Reshaping a nanobody against TrbF

A tryptophan, set among the helices of the conjugal transfer protein TrbF from an unclassified Brevundimonas, marked the site for this nanobody.

The target sequence, possibly one domain of the protein: EPNEAQISHALAGWVRDVRSKSIDPIVIRQNWLRAYDLLTPKAATFLNAWAQTHDPFVDVGREAVNVEILNVVRRSGRTFDLQWRETRFVNGQAAGAQRWRALITTTLQPPKTEAELLRNPLGLKIEDVSWTPDVA

The starting nanobody: QVQLQESGGGLVQAGGSLRLSCAASGSDIRFYRMGWYRQAPGKQRELLASISMFGKTNYADSVKDRFTISRDNAKNTVYLQINSLKPEDTAVYYCNSRLEGDYDPAYNYWGQGTQVTVSS

Structure prediction before any mutation:
Amino acid sequence: EPNEAQISHALAGWVRDVRSKSIDPIVIRQNWLRAYDLLTPKAATFLNAWAQTHDPFVDVGREAVNVEILNVVRRSGRTFDLQWRETRFVNGQAAGAQRWRALITTTLQPPKTEAELLRNPLGLKIEDVSWTPDVA
Amino acid sequence: QVQLQESGGGLVQAGGSLRLSCAASGSDIRFYRMGWYRQAPGKQRELLASISMFGKTNYADSVKDRFTISRDNAKNTVYLQINSLKPEDTAVYYCNSRLEGDYDPAYNYWGQGTQVTVSS
Repeated sequence: EPNEAQISHALAGWVRDVRSKSIDPIVIRQNWLRAYDLLTPKAATFLNAWAQTHDPFVDVGREAVNVEILNVVRRSGRTFDLQWRETRFVNGQAAGAQRWRALITTTLQPPKTEAELLRNPLGLKIEDVSWTPDVA
Repeated sequence: QVQLQESGGGLVQAGGSLRLSCAASGSDIRFYRMGWYRQAPGKQRELLASISMFGKTNYADSVKDRFTISRDNAKNTVYLQINSLKPEDTAVYYCNSRLEGDYDPAYNYWGQGTQVTVSS
């Protein structure tokens, strides 16, 4: 099934999809659609709750966030530690940077339909997410 | 190309309740902000409630203690529970969908409406 490098690449992509912010709302919607394709219902509940207070469509066109993945490390069988840096831009000017860290628990759910295969060929799903600003 | 169909309206006595449903087809509502509006004869259409793609709700002050909007993305359906109904709630109730980010009115879709009539 998927190897560790494939899982790490998918998780890094997922973090970019939900944590970066394009100035173009079409791109924001495409990124979030792609991100939800990797989620179990439990993880989708987490992301929905977070987005209600961190809505990616607020200040669209005036604010952007760039994400740089710093590290992806497997901590246990299904749990991965991801670290990234977010650089916020307001009206095209850098307005600060913040490091973040997440623990992401994965599971495998092989795609059952052609549509699922196209959206998620690895069958990799995110089951649980916990993230926090990294003070170190 | 979202097609919206409301149901659940009707005649109800004051103090009663109704649950309005809005079944969507033609597109997945996951990425749409969904809303309920009403329009009484001779009045402008007013926004009653909206629910974001993430589940955040907003209500008009006139209804926020009596009305509850919810969505079931798996059934592609949005609901409005309307309680403690008053004669002044009599109106045609409309379901609405629009893309998050408040772009292009061409993506602003409406149902045909369902009549709610509240008798004293």

All complexes here were modeled, so both structures and binding outcomes are predictions, not measurements. Numbering is sequential along each chain, with no antibody scheme.

The tryptophan was the target's Trp32. At the start, the binder's Phe54, in its CDR2 loop, lay against Trp32, Ala51, Pro56 and Phe57 and made a backbone hydrogen bond to Gln52. Nearby, binder Met53 met target Phe57, and binder Lys56 met target Gln52. In CDR1, Phe31 rested on the target's Leu33. In CDR3, Leu99 leaned on the target's Arg29, while Glu100 made a backbone hydrogen bond to that arginine and touched Phe57. Each step made replacements in the parent, meaning the best design so far.

Step 1. With isoleucine in place of Phe54 and glutamate in place of Gly55, the variant was predicted to bind more weakly than the parent. It could not be placed reliably on the target. The binder had lost a flat ring beside the target's Trp32 and gained a charge where glycine only grazed Gln52. Either could have mattered, and the parent stayed.

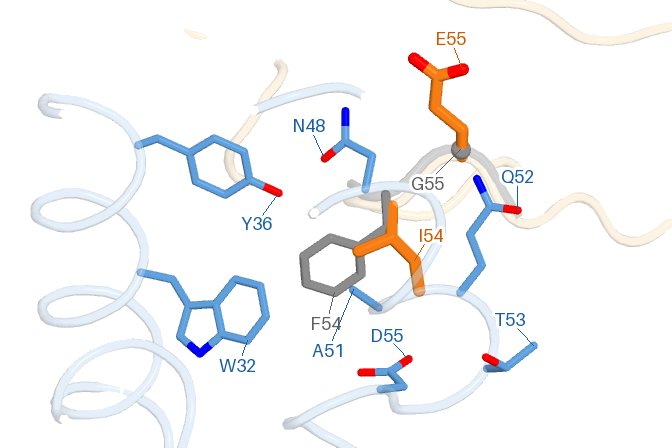
Isoleucine 54 and glutamate 55 overlaid on the parent's pose near target Trp32, Ala51 and Gln52, with old side chains gray, new ones orange and target residues blue. Each close-up shows one of several predicted models, with close polar atoms joined by dashes; only those that persist from model to model count as bonds in the text.

Step 2. With leucine in place of Phe31, predicted affinity climbed. The ring had touched only the target's Leu33, whereas leucine reached Arg29 too, and the binder's Arg30 now settled against Leu33. A smaller, branched side chain probably fitted this helix face more closely, since an arginine's hydrocarbon stem also offers a surface to pack against. This variant became the parent.

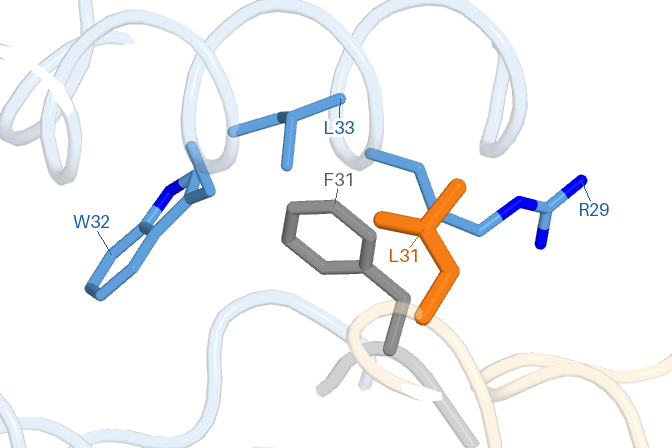
Leucine in place of Phe31, with target Arg29, Trp32 and Leu33.

Step 3. Tyrosine went in place of Phe54, and glutamine in place of Leu99. Next to the parent, this variant was predicted to bind far worse, and its position on the target was uncertain. Both replacements added polarity at nonpolar contacts, one beside the target's Trp32 and the other along Arg29. Their effects could not be separated, and neither was kept.

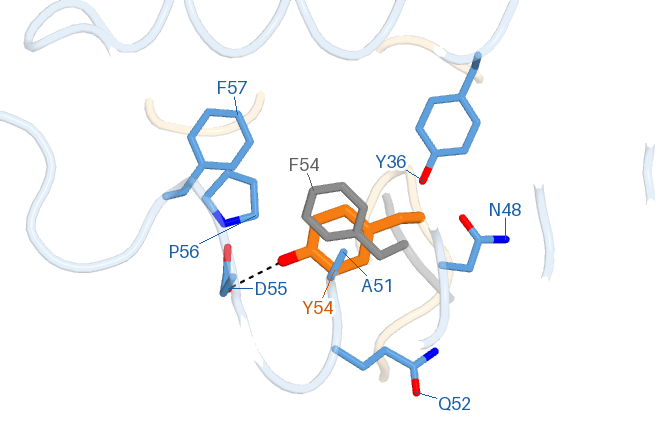
Tyrosine in place of Phe54, with target Tyr36, Ala51, Pro56 and Phe57.

Step 4. The expectation for tyrosine in place of Phe54, with phenylalanine in place of Tyr103, was greatly weakened binding. Again no dependable arrangement emerged, and the parent stood. The binder's Tyr103 had made no lasting target contact, so suspicion fell on the tyrosine shared with step 3. Its hydroxyl may have lacked room or a hydrogen-bonding partner.

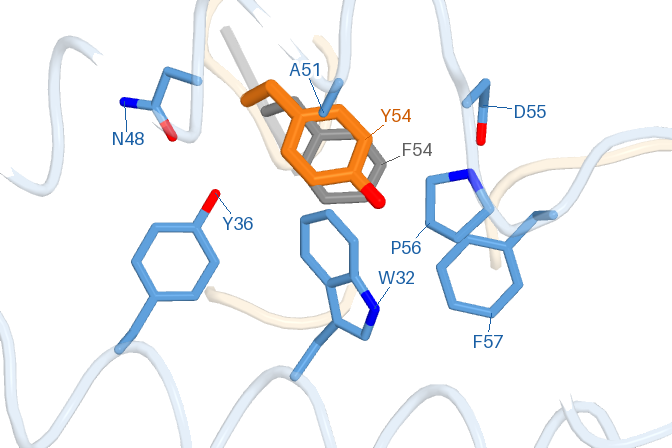
Tyrosine in place of Phe54, with target Trp32, Tyr36, Pro56 and Phe57.

Step 5. For isoleucine in place of Phe54 and serine in place of Lys56, the computed verdict was detrimental. The binder sat differently, and neither new residue held a consistent contact. Losing both the ring's hydrophobic contacts and the lysine's contact with target Gln52 plausibly loosened CDR2. The pair was discarded.

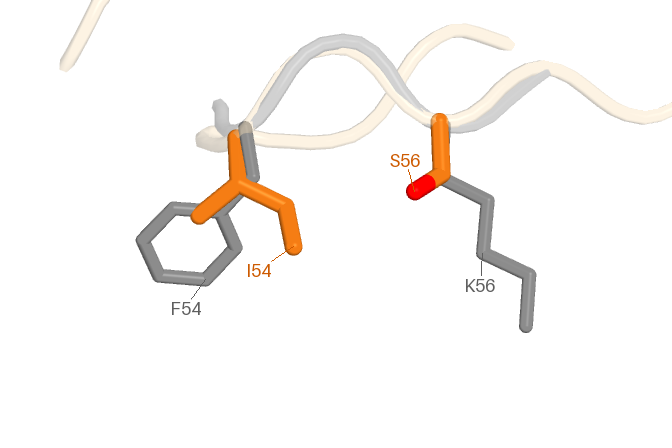
Isoleucine in place of Phe54 and serine in place of Lys56, with the parent overlaid on the new pose and no target residue near enough to draw.

Step 6. Carrying tyrosine in place of Arg30 and arginine in place of Leu31, the variant was modeled as binding much more weakly than the parent, which stayed. The binder's Arg30 had formed a salt bridge with the target's Asp37. Tyrosine offered a hydrogen bond instead, and touched Leu33 and Tyr36. The new Arg31 kept Leu33 but lost Arg29 and approached the target's like-charged Arg119. Elsewhere, binder Phe54 gained target Tyr36, and binder Glu100 no longer lay near target Asp55. The lost salt bridge and new repulsion may have outweighed those gains.

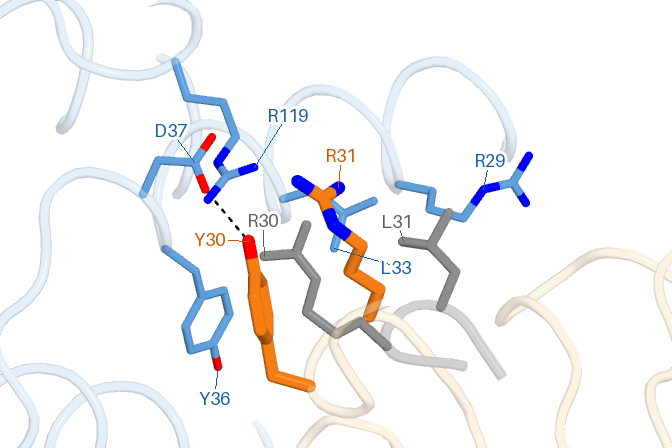
Tyrosine in place of Arg30 and arginine in place of Leu31, with target Leu33, Tyr36, Asp37 and Arg119.

Step 7. With lysine in place of Arg30 as the sole replacement, expected affinity slipped. Lysine still lay against the target's Leu33, but the salt bridge to Asp37 disappeared. Positive charge alone was therefore insufficient: arginine's longer reach and broad guanidinium group probably suited that carboxylate better. Arginine was retained.

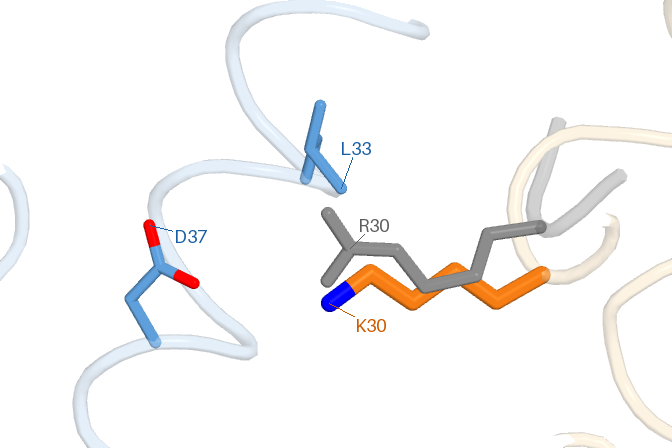
Lysine in place of Arg30, with target Leu33 and Asp37.

Step 8. Methionine took the place of Phe54, and isoleucine that of Gly101. Beside the parent, the variant was predicted to bind worse, and it was dropped. The binder shifted, leaving both new residues without stable contacts. Flexible methionine may have substituted poorly for a rigid ring, or isoleucine may have crowded the spot where glycine skimmed the target's Pro25, Arg29 and Phe57.

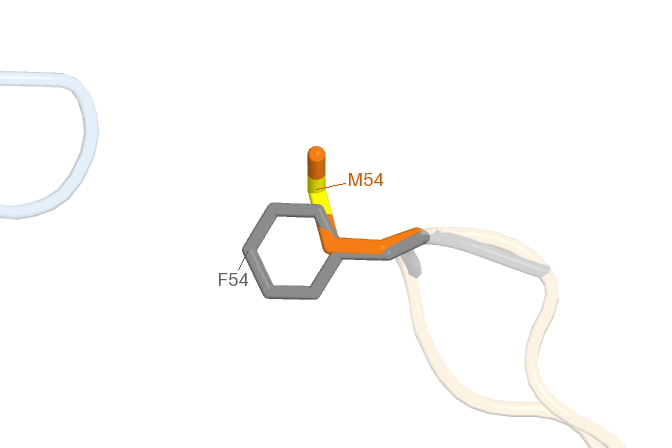
Methionine in place of Phe54, with the parent overlaid on the new pose and no target residue within drawing range.

Step 9. Alanine in place of Arg30, with phenylalanine in place of Leu31, was forecast to weaken binding sharply. No trustworthy placement was found. The pair undid step 2 and removed the side chain that bridged to the target's Asp37, so it probably cost CDR1 both fit and charge pairing. The parent was unchanged.

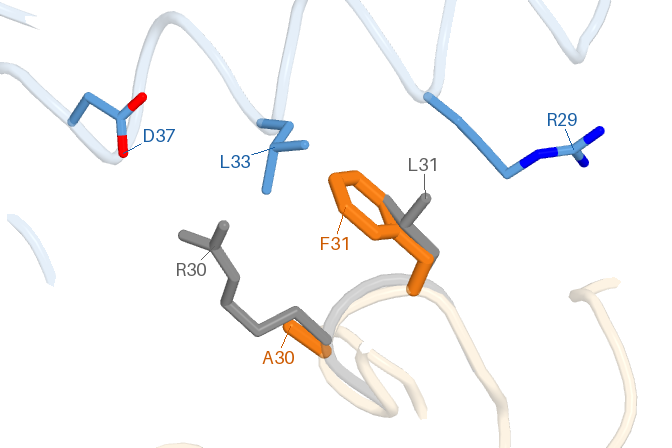
Alanine 30 and phenylalanine 31 overlaid on the parent's pose, with target Arg29, Leu33 and Asp37.

Step 10. Leucine in place of Phe54, with phenylalanine in place of Tyr103, was judged detrimental to predicted binding and was not kept. Leucine preserved the ring's hydrophobic partners and added the target's Tyr36, but the backbone hydrogen bond to Gln52 was gone. Position 103 still made no regular contact. The binder's Lys56 gained a salt bridge to Asp55, Met53 reached Arg29, and Glu100 no longer sat near Asp55, while Arg30 approached the positive Arg119. These mixed changes did not clearly explain the result.

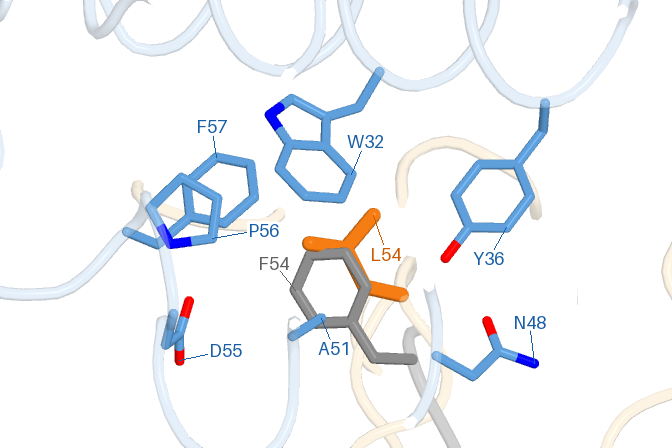
Leucine in place of Phe54, with target Trp32, Tyr36, Ala51, Pro56 and Phe57.

Step 11. With valine in place of Phe54 and serine in place of Gly101, the variant was predicted to bind far more weakly than the parent. Its placement was unresolved. Valine was probably too short to span the target's Trp32, Pro56 and Phe57, though serine could also have disturbed CDR3. Neither went forward.

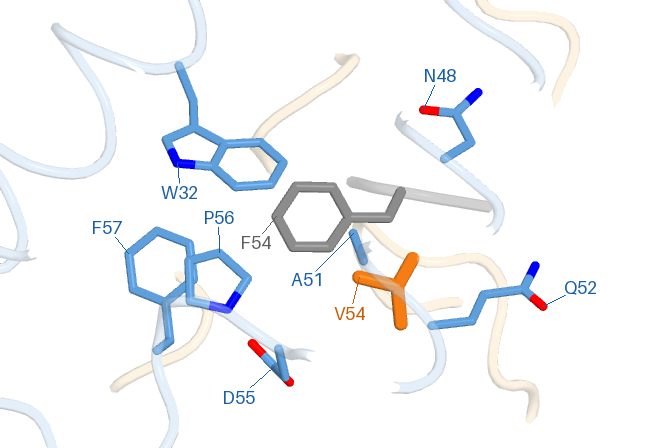
Valine in place of Phe54, with target Trp32, Ala51, Pro56 and Phe57.

Step 12. With methionine in place of Arg30 and arginine in place of Lys56, modeled affinity fell steeply, and no convincing complex formed. Methionine could imitate arginine's stem but could not pair with the target's Asp37. That loss echoed step 7, although the bulkier residue beside target Gln52 may have contributed. The parent remained.

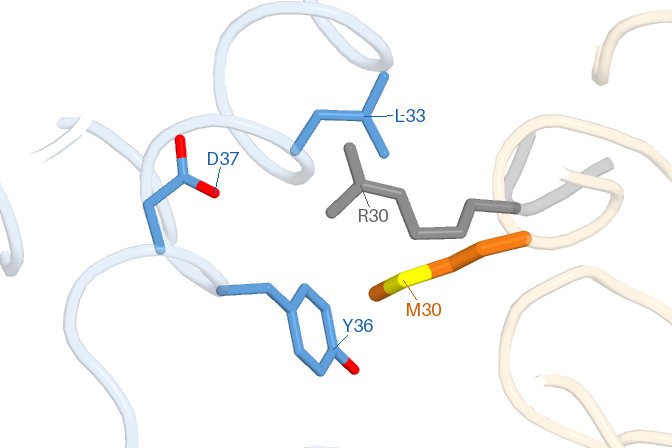
Methionine in place of Arg30, with target Leu33, Tyr36 and Asp37.

Step 13. Glutamate went in place of Asp102, and threonine in place of Tyr103. Against the parent, this variant was predicted to bind better. Neither old residue had held onto the target, nor did the threonine, but Glu102 formed a salt bridge with the target's Arg29. Its extra methylene plausibly supplied the reach, though the replacements were not tested separately. Both entered the new parent.

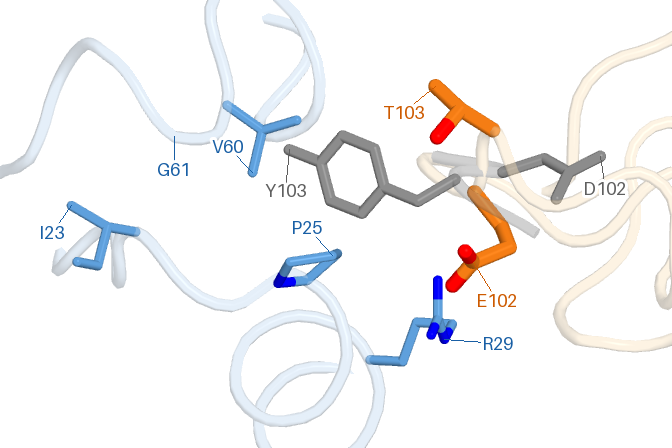
Glutamate in place of Asp102 and threonine in place of Tyr103, with target Ile23, Pro25 and Arg29.

Step 14. The prediction for lysine in place of Arg30, with glycine in place of Leu99, was much weaker binding. In this parent, Arg30 lay against the target's Leu33 without a clear salt bridge, and Leu99 against Arg29. Both contacts dwindled to a light touch, suggesting a looser hold on that helix. The variant was set aside.

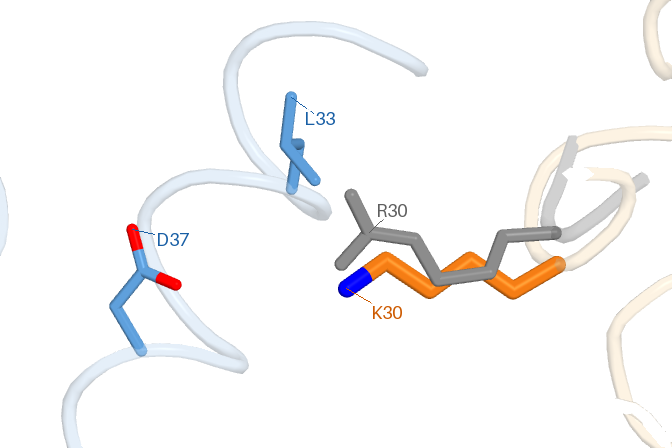
Lysine in place of Arg30, with target Leu33 and Asp37.

Step 15. For isoleucine in place of Leu31 and histidine in place of Gly55, the modeled verdict was beneficial. Isoleucine kept leucine's contacts with the target's Arg29 and Leu33. Where glycine had merely brushed target Gln52, His55 made a backbone hydrogen bond to it. The binder's Glu102 lost its salt bridge, so that pairing appeared dispensable. The new hydrogen bond or a subtly better fit at 31 could have explained the gain, and both replacements were carried forward.

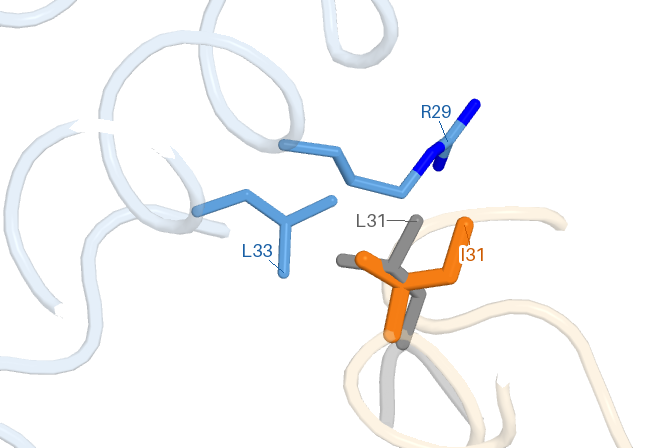
Isoleucine in place of Leu31, with target Arg29 and Leu33.

Step 16. With tyrosine in place of Lys56 and tryptophan in place of Gly101, the variant was expected to bind far more weakly than the parent. It found no reliable seat on the target. Tryptophan may have overfilled the space by the target's Pro25, Arg29 and Phe57, while tyrosine may have disrupted the contact with Gln52. Both were rejected.

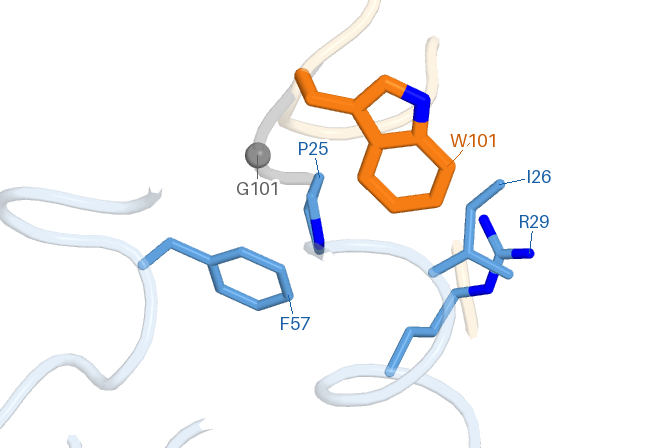
Tryptophan in place of Gly101, with target Pro25, Ile26, Arg29 and Phe57.

The best design came from step 15 and differed from the start by Ile31, His55, Glu102 and Thr103. It was predicted to bind far better than the starting nanobody, with a confidently modeled interface.

Its sequence: QVQLQESGGGLVQAGGSLRLSCAASGSDIRIYRMGWYRQAPGKQRELLASISMFHKTNYADSVKDRFTISRDNAKNTVYLQINSLKPEDTAVYYCNSRLEGETDPAYNYWGQGTQVTVSS

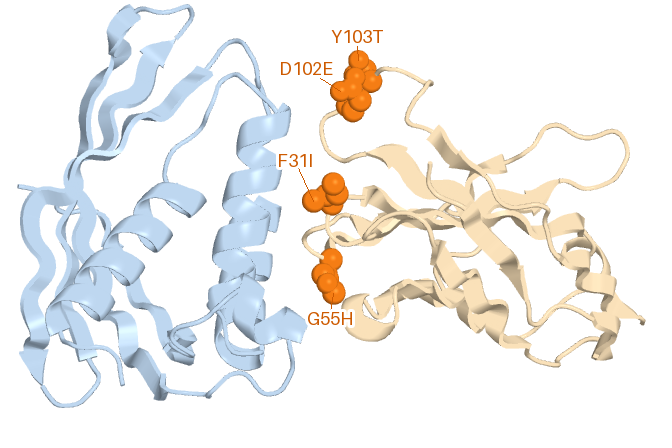
The final complex, with the target pale blue, the binder pale orange and side chains that differ from the start as orange spheres.

For this target, the predictions favored phenylalanine at binder position 54, against the target's Trp32, Ala51, Pro56 and Phe57. Every variant with an aliphatic residue or tyrosine there fared worse, although each carried a second replacement. They also favored arginine at 30, lying along target Leu33 and reaching Asp37, and a branched hydrophobic residue at 31, against Arg29 and Leu33.

Around those positions, the favored binder had His55 and Lys56 at the target's Gln52, Met53 at Phe57, and Leu99 and Glu100 at Arg29, though Met53 and Glu100 were never varied. Glu102 and Thr103 helped as a pair, without a lasting contact to explain why. The predictions argued against replacing Arg30, even with lysine. Less firmly, because those replacements came in pairs, they disfavored positive charge at 31, a polar residue or glycine at 99, replacing Lys56, and adding a side chain at Gly101.